The target is a Pseudoalteromonas protein containing a transcription elongation factor GreA/GreB C-terminal domain: MNKSHVIEHIKFALEAKLSDAKQAAKSAHTDATHEQSAAETQYDSLSIESGYLAHGQSERVNEAHKSIKLFSQSYDIQASPKVVLGSLIQAIDIEDRVHWFYFGPSEGGLKIYLKQALVLVITPSSPIGKAMHNKCKGDECEYVASGQSHCYQIIAIL

The starting design is a 90-residue minibinder: EEYPFIFIGFAENATLEVDEEIAALVDEHEEDFDRFFRRVLRGEATEEDLEAFFNKHKPKLSDDAIGIFRELLEDNFRIYRNYYKDKAAQ

Here is the predicted structure of the unmutated complex.
């Protein structure tokens, strides 16, 4: 696993999500503007609903920008013996299956499908992130999510 | 500086086995996925092309993976096409 390669893919994924949010907001704004002209009759409820959607999509754009900025700060953090923001974690579960996690400031649940590897973004506020934060190589991490008990052992921190 | 194709997902309800099955499919057919999604990135692929692409790879998947694979394909198609639209407008 090449950490800089993982980071390049995360950067692309976040930019792609930003573009997706921008396109959704652009479509909602166009509908609202068009509906606003029609709503000069004062009673077009569709124009009002389009305005709510446009506001919601603009918030998605803002959140995507925030995520890109927050992640950019994590990319420069030097390798640490403990799990911290920016760590790329290799762990094994009780069945000895290998898992890769990126400890990110947001976007929990984002999956990046690389060559024969899946990297899952986890966050400090998630159950798994709380269990892993500040852990070291060789440590066991236990947590409960959705009524299920999970256990990982940290094999490497990059 | 061109990246190989990457598949992006938010598949919280997918099991590890389904995720691994889909990852193996994408890895085994990397050139086909790369070629298709580069067409999407350039704005040259249609919804009909996406359906054909799905049907081409569907028989290679277990029943449990088919629905998740369709969702991931549709999401990536939208994301890559919107990336193209966003960059073309700059």
């Amino acid at each position: 696993m090449n950490k800089s390669h993982v980071i390049e893919h995360i950067k692309f994924a976040l930019e792609a999500k930003l573009s997706d949010a921008k396109q959704a907001a652009k479509s909602a704004h166009t509908d609202a503007t068009h509906e606003q002209s029609a709503a000069e009759t004062q009673y077009d409820s569709l124009s009002i609903e389009s305005g709510y959607l446009a506001h919601g999509q603009s918030e998605r754009v803002n959140e995507a920008h925030k995520s890109i900025k927050l992640f950019s700060q994590s990319y420069d953090i030097q390798a640490s013996p403990k799990v911290v923001l920016g760590s790329l974690i290799q762990a094994i579960d009780i069945e000895d299956r290998v898992h890769w996690f990126y400890f990110g400031p947001s976007e929990g649940g984002l999956k990046i499908y690389l060559k024969q590897a899946l990297v899952l973004v986890i966050t400090p506020s998630s159950p798994i992130g709380k269990a892993m934060h500040n852990k070291c190589k060789g440590d066991e991490c236990e947590y409960v999510a959705s009524g299920q008990s999970h256990c990982y052992q940290i094999i490497a921190i990059l | 500086e061109e990246y190989p194709f990457i598949f992006i997902g938010f598949a919280e309800n997918a099991t590890l086995e389904v995720d691994e099955e889909i990852a193996a499919l994408v890895d085994e057919h990397e050139e086909d996925f790369d070629r298709f999604f580069r067409r999407v990135l350039r704005g040259e692929a249609t919804e009909e092309d996406l359906e054909a692409f799905f049907n081409k790879h569907k028989p290679k998947l277990s029943d449990d993976a088919i629905g998740i694979f369709r969702e991931l394909l549709e999401d990536n198609f939208r994301i890559y096409r919107n990336y193209y639209k966003d960059k073309a407008a700059q």

The site combines a target helix, from Glu8 to Gln23, with a target strand carrying Lys111 and Tyr113. The binder's strand 1 pairs with that strand, its helix 1 covers the strand's side chains and the following loop, and its helix 3 lies against the target helix. All structures and binding outcomes here are computed, not measured. Mutated residues always belong to the binder.

The first mutant changes Asp19 to Arg and Lys85 to Val. Asp19, in helix 1, forms a salt bridge with target Lys111 and a hydrogen bond with target Tyr113, while Lys85, in helix 3, rests against target Gln23. With both in place, the binder is predicted to fall far short of the starting design. No reliable complex emerges, possibly because arginine repels target Lys111.

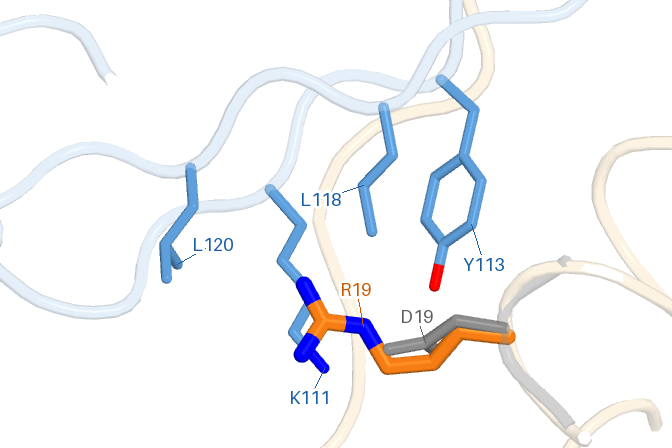
Asp19 to Arg is overlaid on the earlier pose, with the old side chain gray, the new one orange, and target Lys111, Tyr113, Leu118 and Leu120 blue. Throughout, dashed lines are the polar contacts of just the one model drawn; some don't hold up in repeat predictions, and the text doesn't count them.

Ile8 to Phe, in strand 1, accompanies Asn82 to Ala, in helix 3. Ile8 touches target Ala13, and Asn82 hydrogen-bonds to target Asp20. Following these mutations, the binder is expected to bind about as tightly as the starting design. The ring additionally reaches target Leu110 and Ile112, while alanine gives up the hydrogen bond, so gain and loss may cancel.

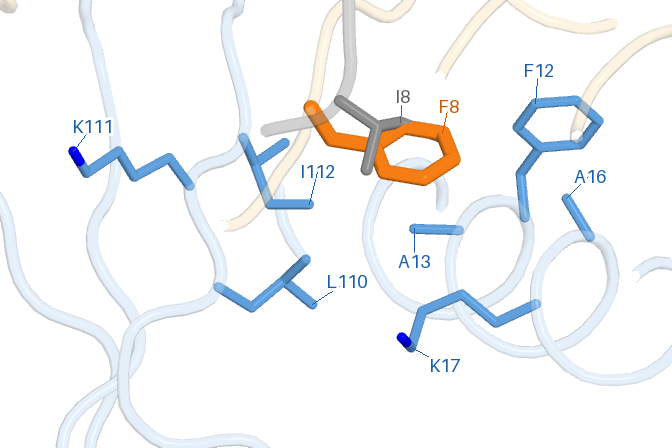
Ile8 to Phe is shown with target Ala13, Leu110, Ile112 and their neighbours.

The next mutant combines Ile8 to Val, beside target Ala13, with Asp19 to Tyr, at the polar contacts with target Lys111 and Tyr113. The predicted result is a large setback, with no dependable binding geometry. Removing the charge at binder position 19 is again a plausible cause, although the smaller valine may contribute.

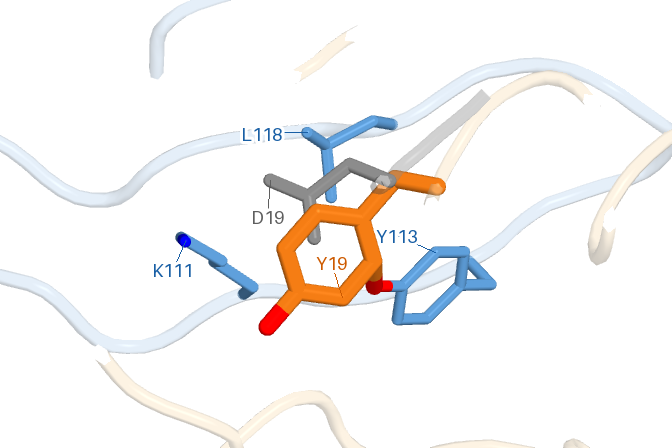
Asp19 to Tyr is shown with target Lys111, Tyr113 and Leu118.

Glu30 to Arg is paired with Asp86 to Ser. Glu30, in helix 1, lies against target Lys115, and Asp86, in helix 3, hydrogen-bonds to target Ser19 and forms a salt bridge with target Lys22. With these in place, the modelled binder underperforms the starting design. Arginine bonds to the backbone of target Tyr113 and Leu114, but serine only grazes target Ser19. Losing the aspartate's interactions may outweigh the new bonds.

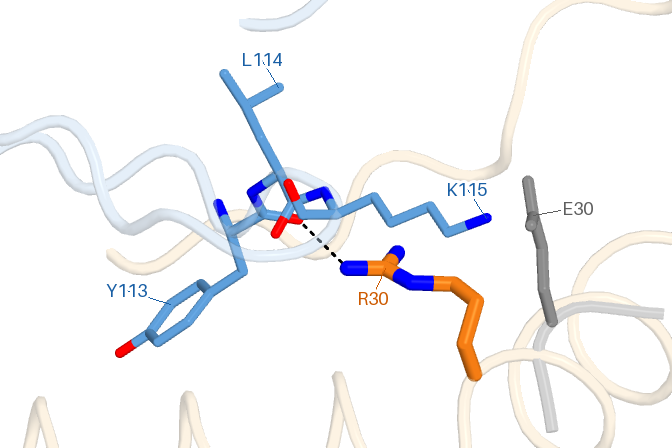
Glu30 to Arg is shown with target Tyr113, Leu114 and Lys115.

Ala23 to Val and Ile79 to Leu alter a helix 1 contact with target Tyr113 and a helix 3 contact with target Ala16 and Asp20. Following these mutations, binding is predicted to tighten, and this becomes the best design so far. Valine meets target Gln116 and Ala117, and leucine adds target Lys17. Either nonpolar side chain may fill its space better.

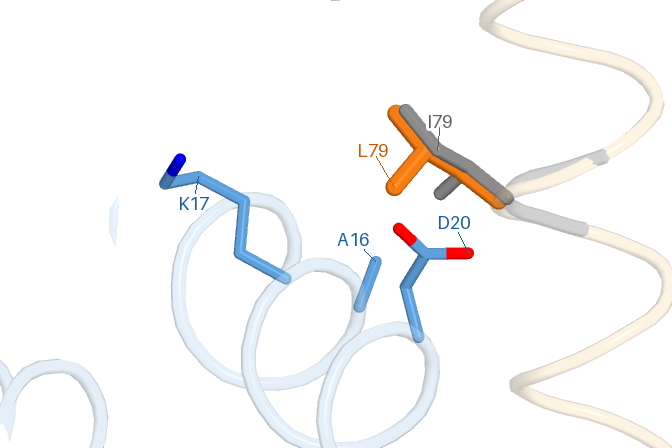
Ile79 to Leu is shown with target Ala16, Lys17 and Asp20.

On that background, Asp86 to Tyr alone replaces the partner of target Ser19 and Lys22. The computed outcome is a large setback. Tyrosine touches both residues and hydrogen-bonds to the lysine, but cannot form a salt bridge. This suggests that the position needs a compact, negatively charged side chain.

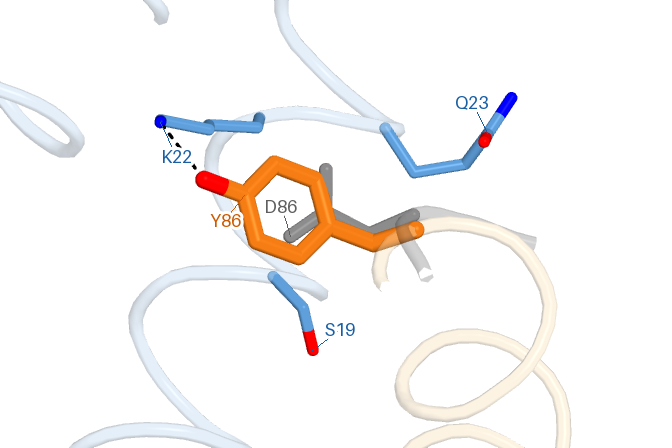
Asp86 to Tyr is shown with target Ser19, Lys22 and Gln23.

Phe10 to Tyr comes with Asp27 to Ser. Phe10, in the loop after strand 1, contacts target Lys17 and Leu110, and Asp27, in helix 1, contacts target Lys115 and Gln116. With both in place, the binder roughly matches the best design so far in prediction, and neither is kept. Tyrosine hydrogen-bonds to target Lys17 and Glu107, and serine to the backbone of target Gln116. These bonds may merely replace ones made with water.

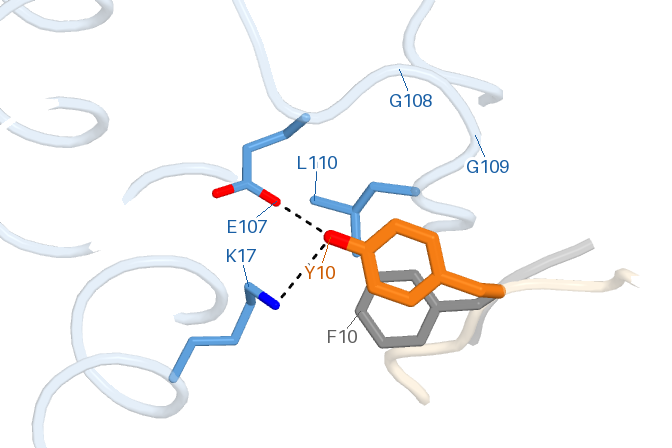
Phe10 to Tyr is shown with target Lys17 and Glu107 through Leu110.

Ile6 to Thr changes the loop residue just before strand 1, which sits against target His9 and Phe12. Following this mutation, the binder is expected to bind more tightly, and threonine is carried forward. It keeps both contacts, hydrogen-bonds to target His9 and reaches target Ile112. The backbone of binder Phe5 also bonds to the histidine, suggesting that a small polar residue lets the loop settle closer.

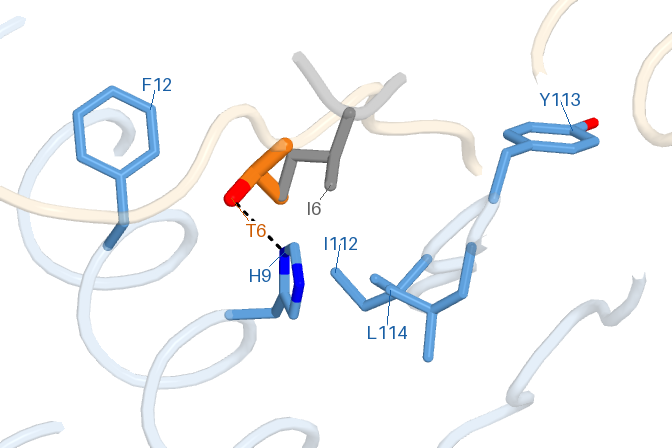
Ile6 to Thr is shown with target His9, Phe12 and Ile112 through Leu114.

Phe10 to Asn and Asn82 to Thr replace a contact with target Lys17 and a hydrogen bond to target Asp20. The predicted change is neutral and is not retained. Asparagine only brushes target Gly109 and Lys111, while threonine rests against target Ser19, Asp20 and Gln23. Neither the ring nor the hydrogen bond appears essential.

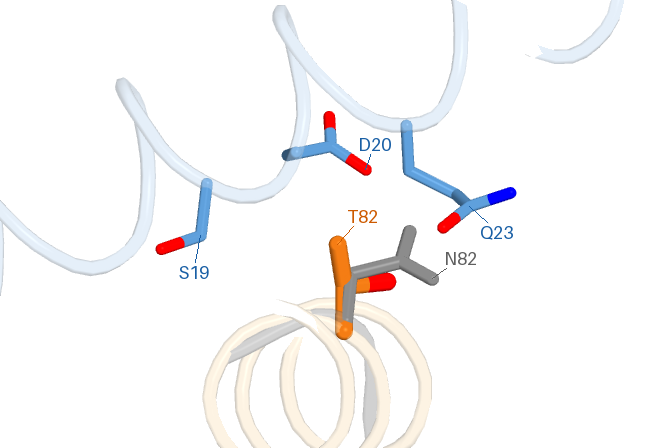
Asn82 to Thr is shown with target Ser19, Asp20 and Gln23.

Thr6 to Glu is combined with Glu20 to Lys. Thr6 engages target His9, Phe12 and Ile112, whereas Glu20, in helix 1, scarcely reaches target Arg97. With these in place, the binder is predicted to trail the best design so far by a wide margin. Glutamate still bonds to target His9, but the contact with target Ile112 and the backbone bond from binder Phe5 disappear. The lysine sits near target Arg97, so repulsion, a disturbed loop or both may be responsible.

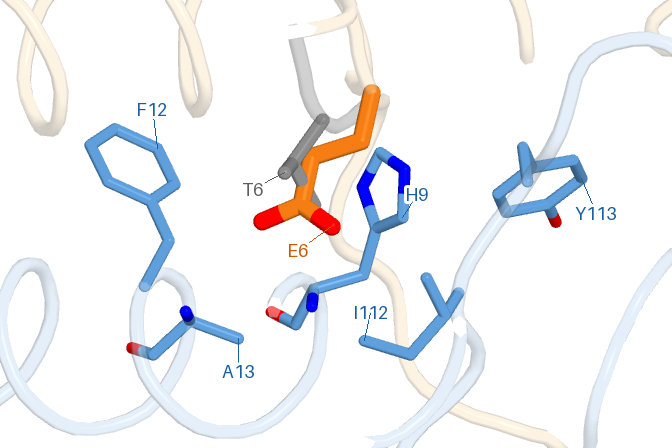
Thr6 to Glu is shown with target His9, Phe12, Ala13, Ile112 and Tyr113.

Phe10 to Leu, beside target Lys17, is joined by Leu16 to Pro, at a helix 1 contact with target Arg97 and His99. Following these mutations, computed binding is tighter, and both are kept. Leucine preserves the lysine contact, and proline hardly touches the arginine. Binder Glu12, however, gains a salt bridge to target Lys111 and a hydrogen bond to target Tyr113. Either mutation may help indirectly by repositioning the loop between them.

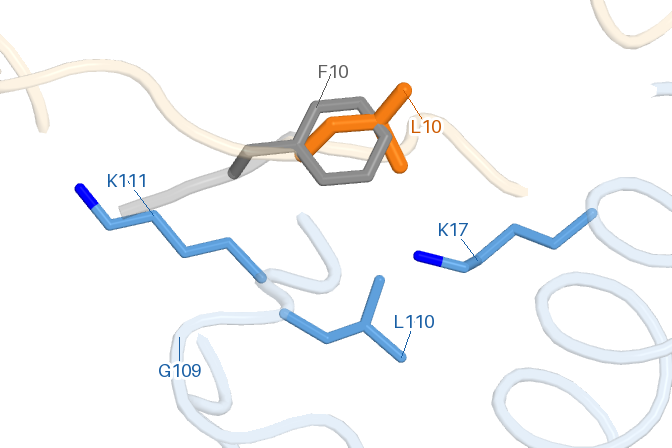
Phe10 to Leu is shown with target Lys17, Gly109, Leu110 and Lys111.

Phe7 to Ala accompanies Arg78 to Lys. Phe7, in strand 1, lies against target Tyr113 and pairs with its backbone, and Arg78, in helix 3, forms a salt bridge with target Asp20. The prediction is a large setback. Those interactions survive, so they explain little, although lysine packs less against the aspartate and the binder's N-terminal loop loses contacts. The aromatic ring may help support that loop.

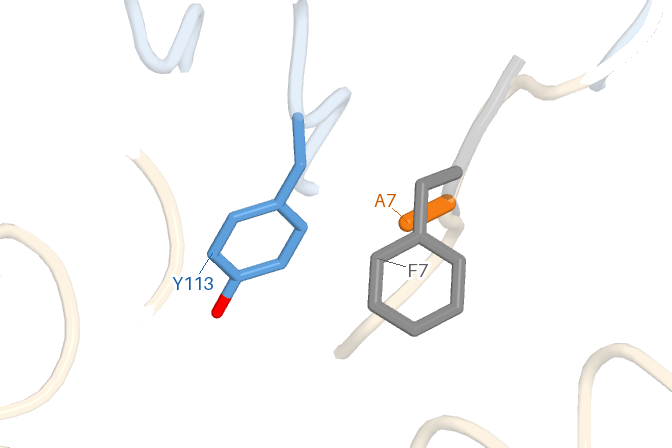
Phe7 to Ala is shown with target Tyr113.

Ile22 to Ser and Lys85 to Leu change a helix 1 contact with target Tyr113 and a helix 3 contact with target Gln23. With both in place, the modelled binder greatly underperforms the best design so far and cannot be placed reliably. Serine may strip nonpolar cover from the tyrosine, but its effect cannot be separated from the loss of binder Lys85.

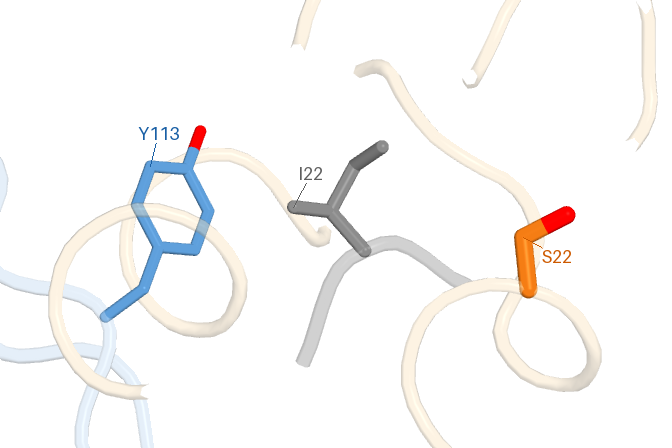
Ile22 to Ser is overlaid on the earlier pose beside target Tyr113.

Phe7 to Asp, at the strand pairing with target Tyr113, comes with Ala14 to Pro, at a loop position that just reaches target Lys111. Following these mutations, predicted binding is far weaker, and no trustworthy complex results. Aspartate may suit a packed strand poorly, and proline may distort the loop.

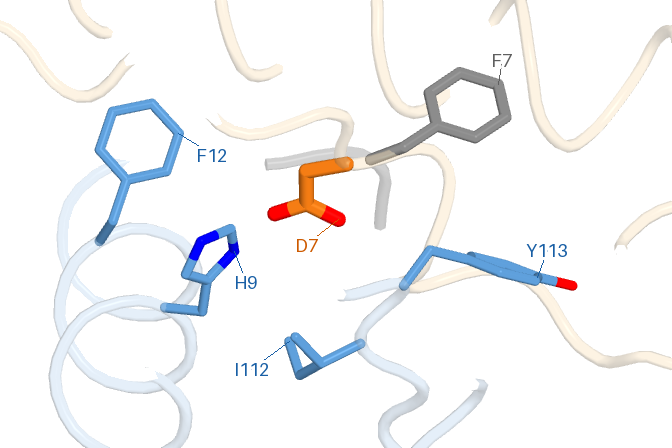
Phe7 to Asp is shown with target His9, Phe12, Ile112 and Tyr113.

Asp86 to Tyr now appears with Lys87 to His. Asp86 bonds to target Ser19 and Lys22, while its helix 3 neighbour has only marginal contact with target Glu15. The computed result is a setback. Tyrosine lies against target Ser19, Lys22 and Gln23, and histidine grazes the serine. The missing salt bridge is again a likely cause.

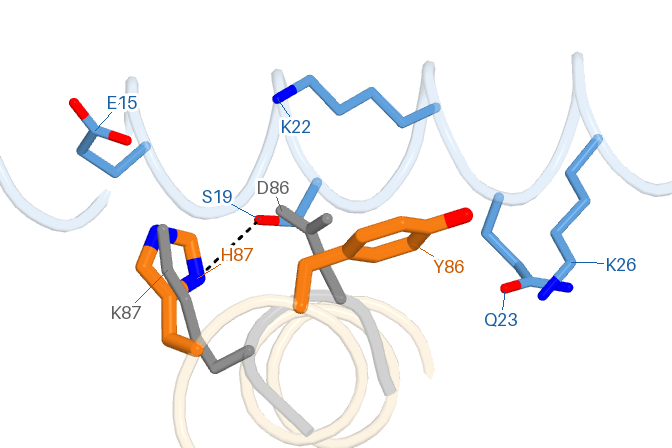
Asp86 to Tyr and Lys87 to His are shown with target Glu15, Ser19, Lys22, Gln23 and Lys26.

Phe7 to Asn and Asp86 to Val replace the ring beside target Tyr113 and the acid facing target Ser19 and Lys22. With these in place, the binder is predicted to do far worse than the best design so far. Its placement is too uncertain to assign contacts, possibly because the strand and helix 3 lose support together.

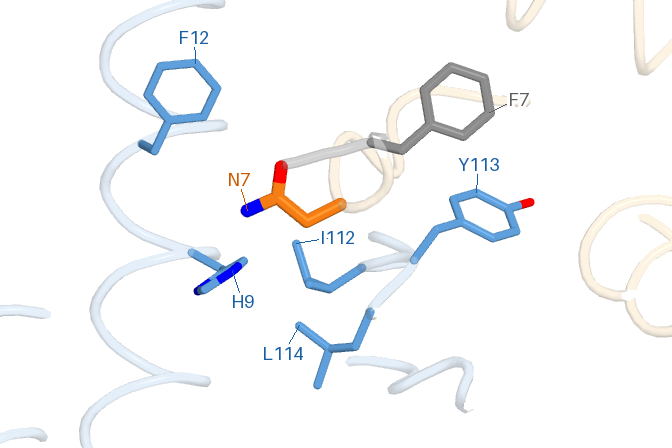
Phe7 to Asn is shown with target His9, Phe12 and Ile112 through Leu114.

Pro16 to Asp and Ile22 to Val alter a slight contact with target Arg97 and the packing against target Tyr113. Following these mutations, the binder is expected to bind about as tightly as the best design so far, which stands. Valine keeps the tyrosine contact. Aspartate forms a salt bridge with the arginine but approaches target Asp93, so attraction and repulsion may balance.

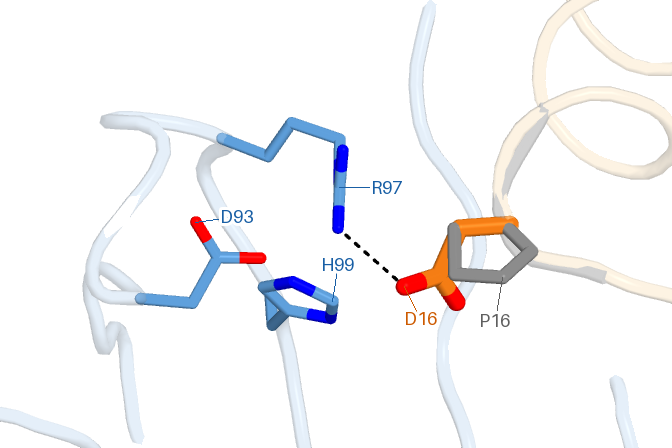
Pro16 to Asp is shown with target Asp93, Arg97 and His99.

Leu10 to Val, beside target Lys17, is paired with Asp19 to Asn, at the bonds to target Lys111 and Tyr113. The predicted outcome is a setback. Valine makes only faint contacts, and asparagine keeps the hydrogen bond but loses the salt bridge. Binder Glu12 also loses its bonds to both target residues, so weaker charge pairing around target Lys111 is a plausible explanation.

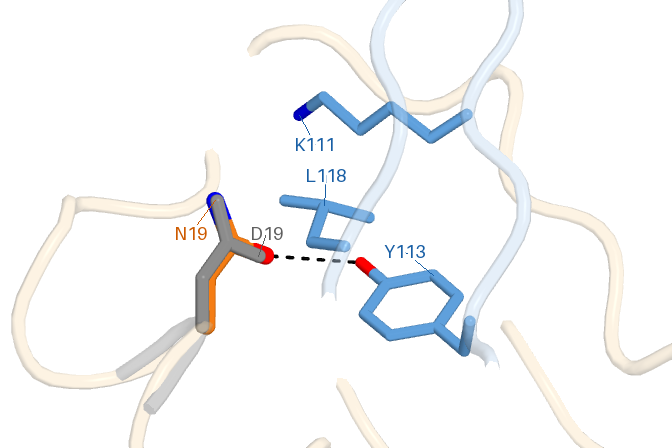
Asp19 to Asn is shown with target Lys111, Tyr113 and Leu118.

The best design overall carries Ile6 to Thr, Phe10 to Leu, Leu16 to Pro, Ala23 to Val and Ile79 to Leu. It is predicted to bind far better than the starting design, with a confidently modelled interface.

Its sequence is: EEYPFTFIGLAENATPEVDEEIVALVDEHEEDFDRFFRRVLRGEATEEDLEAFFNKHKPKLSDDAIGIFRELLEDNFRLYRNYYKDKAAQ

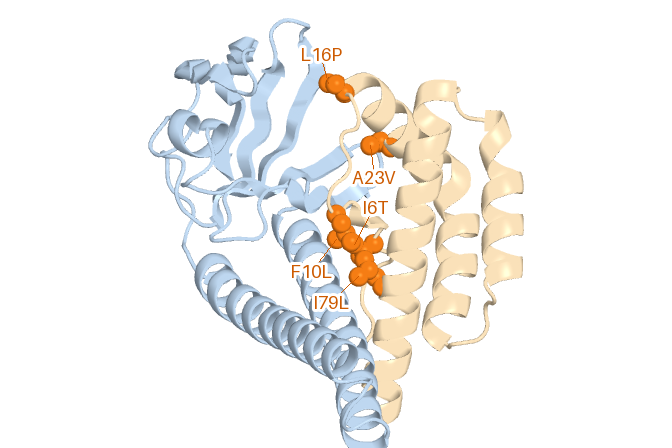
The final complex shows the target in pale blue, the binder in pale orange, and side chains that differ from the start as orange spheres.

For this target, the predictions favor a binder strand whose positions 7 and 9 pair with the backbone of target Tyr113 and Lys111, preceded by a small polar Thr6 that bonds to target His9. They favor acidic side chains facing two target lysines: binder Asp86 opposite target Lys22, and binder Asp19 and Glu12 around target Lys111. They also favor nonpolar cover of target Tyr113 by binder Phe7, Val23 and Ile22 or Val22, with binder Leu79 against the target helix. Binder Leu10 and Pro16 are favored as a pair, and only positions 6 and 86 are tested by single mutations.

Binder positions 10 and 82 appear to tolerate several side chains, and extra hydrogen bonds do not always improve predicted binding. The predictions argue against removing the charge at binder positions 19 or 86, placing small or polar residues at 7 or a polar one at 22, and combining glutamate at 6 with a positive charge beside target Arg97.